# Fitting a minibinder to a DM2 domain-containing protein

How do you cover greasy patches that are surrounded by charges of both signs? That is the problem posed by this site on a microsporidian DM2 domain-containing protein, where leucines, prolines and aromatic rings lie among acidic and basic side chains. We start with a helical minibinder of 92 residues and build each design on the best so far, the incumbent. All structures and outcomes here are computed, not measured.

Target: MSTLYDRLQSIEKEIDRLCLGRKLNIEAEYLKRIKCKKFLRCYVRVGMKRGVFIRLDSRVINDYKNGGEMKFSDVVKRLCIVFDSNLPSTTDIHAKLSSETGGRDGATEEIPRDDWGRSDSMHAKDVSMEDFFEWTKHSGDTEALEVSSDRTPSNIKLIFDLENPREIFRLSTKLGNLLMRYTDTKPNVVTHLWRYVNKNGLMSIDSDVVECNPLLKDILGVDRFSFPELPGLVVPHLCPLDYLVVDIPPIDGHTEIFDIPFEWDDLYQCPTLYTKRIHALDRKVESLKQLLKRCEERENVLNEFEKDPVAFINRWICIDMSDACHRASLFRNKDVQEKVFELLKKLE

Starting binder: MERLIKRLVELGMSEDEAREFVRAVADFYGLSDEELDELDYESMSAEQLFELLMNAPWNIWEYGQKRDSDYKDKADKLFRILFRVMAKYESQ

The predicted pose of the binder on its target:
Amino acid sequence: MSTLYDRLQSIEKEIDRLCLGRKLNIEAEYLKRIKCKKFLRCYVRVGMKRGVFIRLDSRVINDYKNGGEMKFSDVVKRLCIVFDSNLPSTTDIHAKLSSETGGRDGATEEIPRDDWGRSDSMHAKDVSMEDFFEWTKHSGDTEALEVSSDRTPSNIKLIFDLENPREIFRLSTKLGNLLMRYTDTKPNVVTHLWRYVNKNGLMSIDSDVVECNPLLKDILGVDRFSFPELPGLVVPHLCPLDYLVVDIPPIDGHTEIFDIPFEWDDLYQCPTLYTKRIHALDRKVESLKQLLKRCEERENVLNEFEKDPVAFINRWICIDMSDACHRASLFRNKDVQEKVFELLKKLE
Amino acid sequence: MERLIKRLVELGMSEDEAREFVRAVADFYGLSDEELDELDYESMSAEQLFELLMNAPWNIWEYGQKRDSDYKDKADKLFRILFRVMAKYESQ
């Protein structure tokens, strides 16, 4: 048991190191690229004849260089469609849309501001797991998503989780006001805090200890710190980017058009430079994750068997009597049968 | 390899500190000297290079929080080196 746990720990450490090696190469590529603001225009259609039917079409706007070759899966990591949820919708004007019931839209309105951020909401805690559909980047590539259900929901929410390859975080309100930023990466937050400390003369002359002023004390919760402690003080202030939540009226024939802003790096203009290595590392990470999962499953089975072999065997027997199809394959396993017989002899 | 070390020395890091920093980064990420030199450090501004390299002690610190406090001490050392060099660069 301790030997198996040590092996699992070693495998997990190796997986983490491989992921970090991939990350550095990707980060270096993103720093060389010119950032462009682009928009994903989404076209949503709702049908309510026999339950609910939702169709989402999308295209990228301002993709002049590649002639609109960007796809939904390049922009969105995960999409959830949630029925009858209390999750507050994103209320900012970034999703300023034309919306019609019983017809089709051809017109769109311009997005009024570039510096609008996502709302600060508690949306992740309120999402109901019972009434949702999930699309992920790995589950398929499609230019149109169709979802149908026999339900007749009273509200429909689309929850977009956008790709965040640069790992940008939303700063807490207090920290963001101090640094004059709403979002940033981890290294930039630390760099800006270091500059704030230097600008305000908060460093001790003969040490790397910082004496917090009242603003910094209120934010970090400490009177003094050393700079090596700073990442630990900053982490609670690094929030995930808000999901974009869009309300769709559950009305037959409803159509809605909205734009999702995102930043685009020119990483795909030079993908071959690191693509083979990134894919190779990704495949290795996936195989090690599968091995780790199998080791954990095997350990759990062995631990349950050790604790109470009679109860373990009785559960198999009881489940098999109530669901013969599902349990028959387990009892057909010769390795399992042999071990059960050995244990039954010992328990006599 | 030597390309990153040369760039760091140009920004004011001692050769001994630069070698220590670069070796720690390469060892942590599991990169060979050749793999590390595939990045084009000469085309980066000083600010871009500092931003890139600040990822290293952050990532080491995070790994140490999950696994092994020995990595926390390594991260602390790398943070100190980077902040010292940044202060020297920005005072010019």

## D27Q/L52R

Can arginine stand in for an interface leucine? Binder L52, in helix 4, rests against target E27, A28 and L31, while D27 in helix 2 has no lasting contact.

Computed binding goes down. R52 keeps target L31 and hydrogen-bonds to the backbone of Y30 and R33, but binder F28 and Y29 leave target L20. Q27 finds no partner. Accommodating the long arginine may shift the binder.

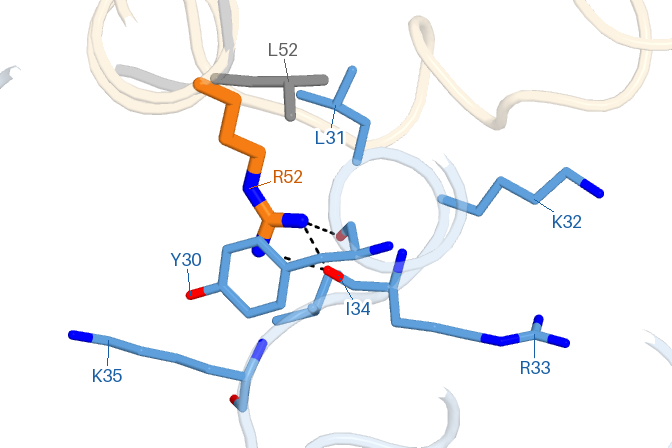
L52R near target Y30, L31 and R33, with the old binder overlaid on the new pose, the old side chain gray, the new one orange and target residues blue. Dashes in these pictures mark polar contacts in a single prediction; the text goes by what most predictions agree on, which may be fewer bonds.

## N55F/F79I

What happens when helix 4 gains a ring and helix 5 loses one? Binder N55 touches target E27 and P187, and binder F79 lies against target P231.

The design scores below the incumbent. F55 adds target L31, and I79 adds F227 and P228, while binder R67 loses its packing against target E12. These mostly expanded contacts do not explain the drop.

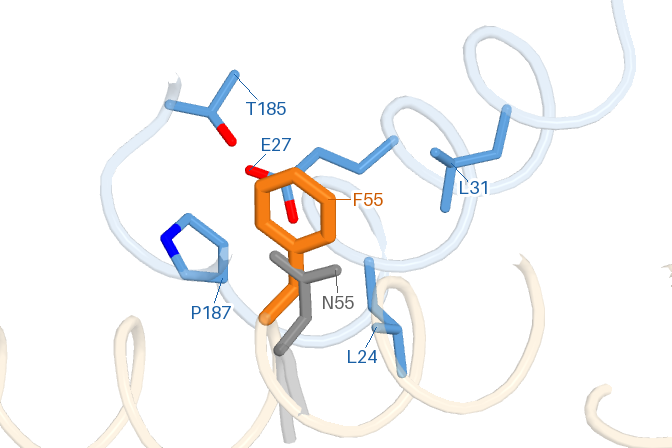
N55F beside target E27, L31 and P187.

## L39V/E51L

Does binder position 51 need a polar group? E51, in helix 4, touches target L31 and hydrogen-bonds to N188. Binder L39, in helix 3, meets target A28 and Y274.

Predicted binding is essentially unchanged, so the incumbent stays. L51 touches both partners without the hydrogen bond, V39 keeps only A28, and binder E47 gains a salt bridge to target R195. The hydrogen bond seems dispensable, or its loss is offset.

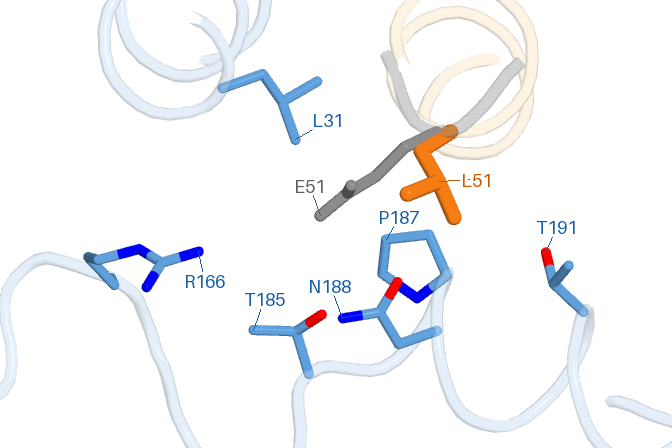
E51L near target L31, P187 and N188.

## E51R/N55I

How does a positive charge at 51 fare alongside a branched hydrocarbon at 55? The substitutions replace the glutamate bonded to target N188 and the asparagine beside target E27 and P187.

Computed binding goes down sharply. I55 keeps its neighbors and adds target L24, but R51 leaves L31 and N188 and ends up near target R195. Repulsion between the arginines is plausible, though I55 may share the blame.

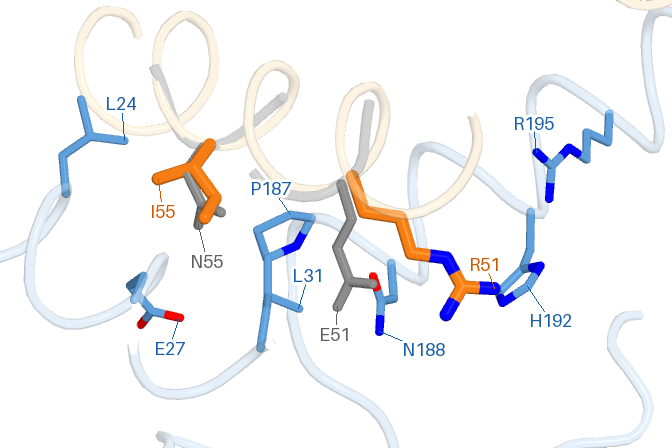
E51R/N55I with target L24, E27, P187, N188 and R195.

## M44D/N55K

Is there room for two new charges? Binder M44, in a loop, only grazes target A28 and K32, while N55 lies by the target's acidic E27.

Predicted binding is reduced. K55 still touches target E27 and P187 but forms no salt bridge, and D44 has no consistent contact. Lysine may be shedding water without a compensating charge pair.

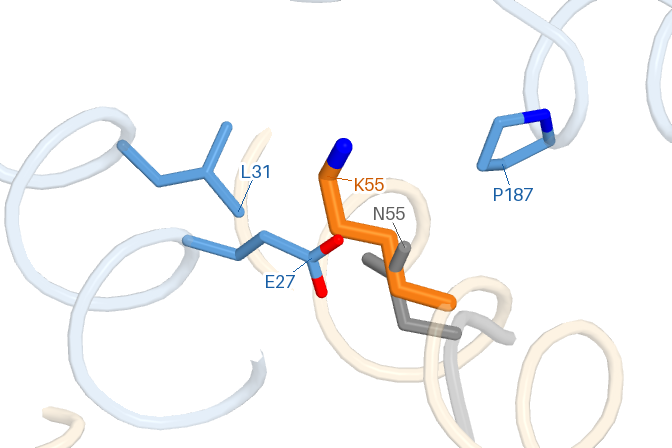
N55K beside target E27, L31 and P187.

## E51Q/N59D

What if a negative charge moves along helix 4? Binder E51 contacts target L31 and N188, and N59, two turns on, rests against target L20.

Predicted binding is improved, and this design becomes the incumbent. D59 forms a salt bridge with target K23. Q51 keeps target L31 but loses N188, and binder E47 pairs with target R195. That pairing also appears with L39V/E51L, without a net gain, so the K23 bridge is the likelier explanation, although neither substitution is tested alone.

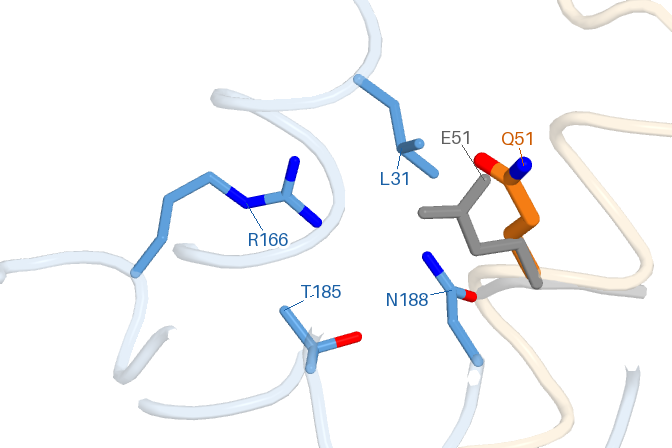
E51Q near target L31 and N188.

## M54W/W58L

Can the tryptophan sit one turn earlier in helix 4? Binder W58 nestles among target K186, V190, P231, V235 and L238, while M54 touches target P187.

The design scores far below the incumbent. W54 reaches target T191 and W194, and L58 touches P187, V190 and P231. Binder W61 also loses target P231, G232 and V235. Leucine probably underfills the hollow, and the bulk at 54 may displace the helix.

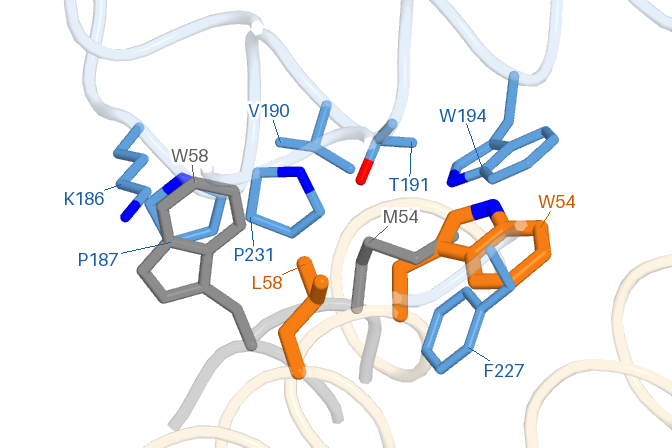
M54W/W58L among target P187, V190, T191, W194 and P231.

## D76M/F83Y

How does helix 5 take a methionine and an extra hydroxyl? Binder D76 touches target P228, and F83 lies against target W194 and F227.

Predicted binding is greatly reduced. M76 adds target D208 and Y83 keeps both aromatic neighbors, but binder M54, W58 and W61 each lose some packing. Burying a hydroxyl may be costly here, though the methionine's effect cannot be separated.

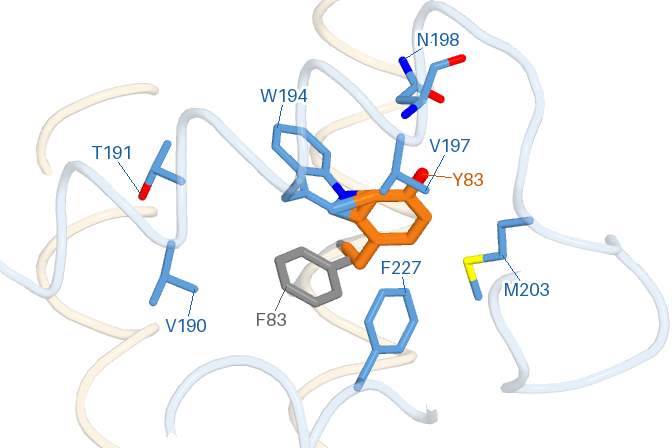
F83Y among target V190, W194 and F227.

## F28V/D59L

Could hydrophobic packing replace the salt bridge while helix 2 gives up a ring? Binder D59 pairs with target K23, and F28 leans on target L20.

Computed binding goes down. L59 touches L20 and K23 but cannot pair with the charge, and V28 hardly reaches L20. Either loss could account for the result.

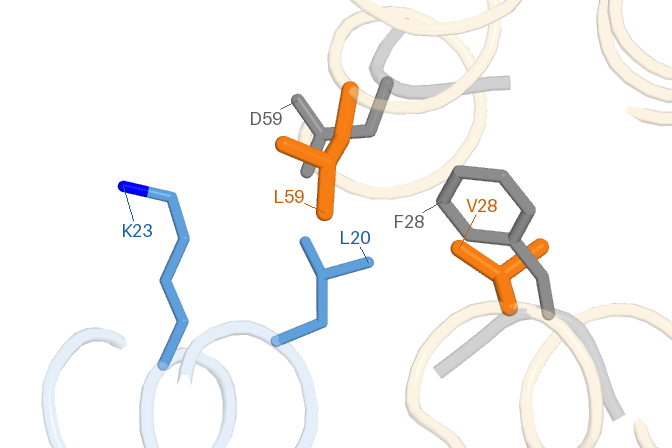
F28V/D59L beside target L20 and K23.

## Q48E/W58F

What about a smaller aromatic at 58 and an acid at 48? Binder W58 occupies the hollow around target V190 and P231. Q48, also in helix 4, hydrogen-bonds to the backbone of target L31.

This design scores below the incumbent. F58 touches target K186, P187, V190 and P231 but misses V235 and L238, as leucine does, suggesting that tryptophan's reach matters. E48 touches L31 without the hydrogen bond, perhaps because a carboxylate cannot donate one.

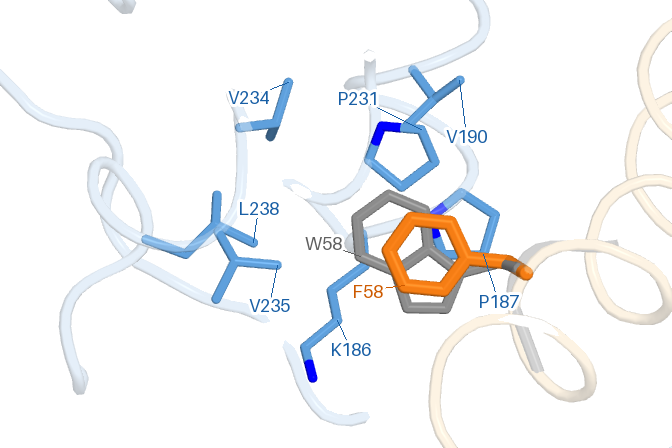
W58F among target K186, V190, P231, V235 and L238.

## D59L/F83Y

How do these two substitutions behave together? They replace the aspartate paired with target K23 and the phenylalanine against target W194 and F227.

Computed binding goes down steeply. No reliable arrangement of the complex emerges, so there are no contacts to interpret. Losing a charge pair while adding a hydroxyl to a greasy patch is one possible cause.

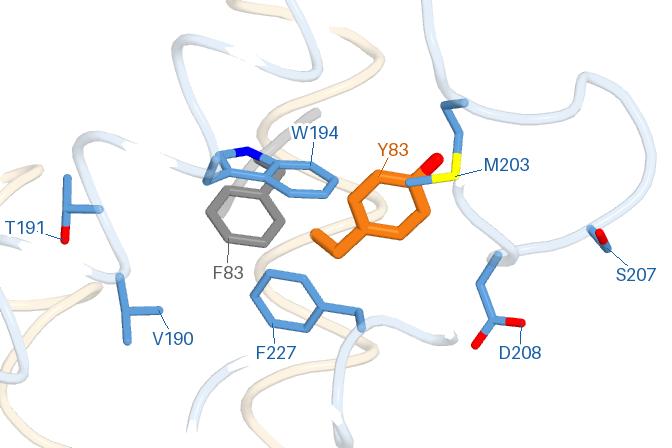
F83Y with target V190, W194 and F227.

## W61T/D76W

Can a tryptophan move from helix 4 to helix 5? Binder W61 covers target P231, G232 and V235, and D76 sits by target P228.

The result scores far below the incumbent. W76 contacts target D208, F227 and P228, but T61 makes no lasting contact. Threonine is probably too short to cover that patch, and the large ring at 76 may carry its own cost.

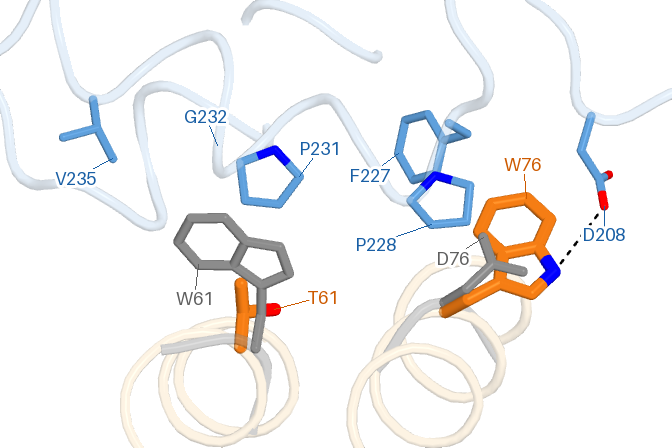
W61T/D76W with target D208, P228, P231, G232 and V235.

## D40G/M44F

What do glycine and phenylalanine do in the loop before helix 4? In the incumbent, D40 only brushes target K32, and M44 skims target A28.

Computed binding goes up, and both substitutions carry forward. F44 settles against target L31 and K32, while G40 remains marginal. Binder D27 and F28 also gain backbone hydrogen bonds to target R17. The ring probably anchors the loop, and glycine's flexibility may help position it.

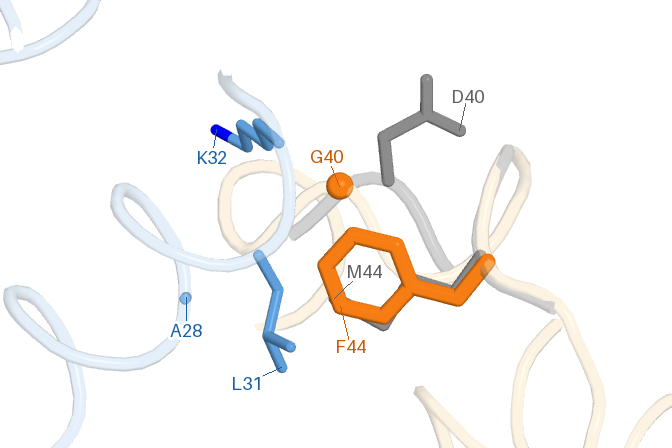
D40G/M44F beside target A28, L31 and K32.

## F79L/E90D

Do smaller side chains serve in helix 5? Binder F79 touches target P231, and E90 forms a salt bridge with target R195.

Predicted binding is reduced. L79 and D90 keep those same interactions, so the local contacts offer no explanation. Farther away, binder L39 loses target N25 and A28, and Y63 loses target D16, possibly reflecting a shifted fit.

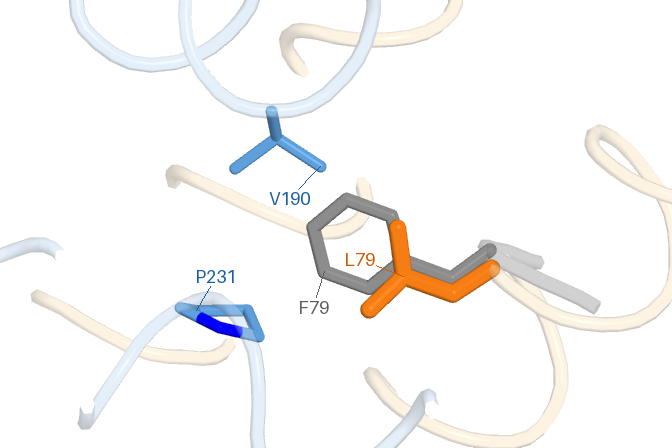
F79L beside target V190 and P231.

## What this target wants

The best design overall carries D40G/M44F/E51Q/N59D. It scores far above the start, and its interface is predicted with confidence.

Final binder: MERLIKRLVELGMSEDEAREFVRAVADFYGLSDEELDELGYESFSAEQLFQLLMNAPWDIWEYGQKRDSDYKDKADKLFRILFRVMAKYESQ

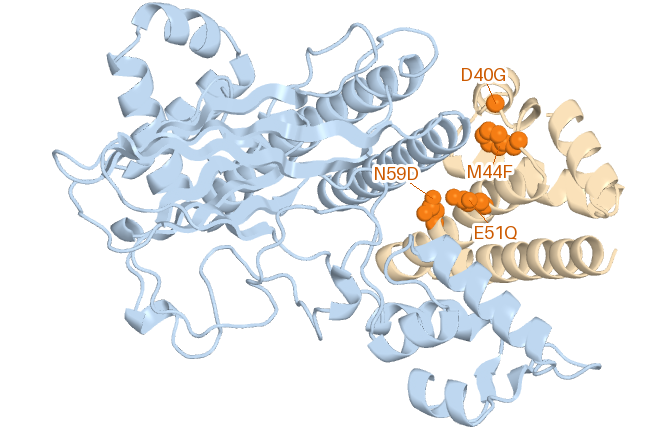
The final complex, with the target pale blue, the binder pale orange and side chains that differ from the start as orange spheres.

Because substitutions come in pairs, preferences at single positions are inferences. The predictions favor large aromatics on the target's hydrophobic surface: binder W58 between target V190, P231 and V235, binder W61 over target P231 and G232, and binder F83 against target W194 and F227. Around target L31, they favor leucine at binder position 52 and phenylalanine at 44, accompanied by glycine at 40.

Among the binder's polar positions, they favor aspartate at 59 facing target K23, a neutral residue such as glutamine at 51, and keeping Q48, N55 and D76. They argue against shrinking either interface tryptophan, adding a hydroxyl at 83, enlarging 55 or 76, or placing arginine at 51 or 52.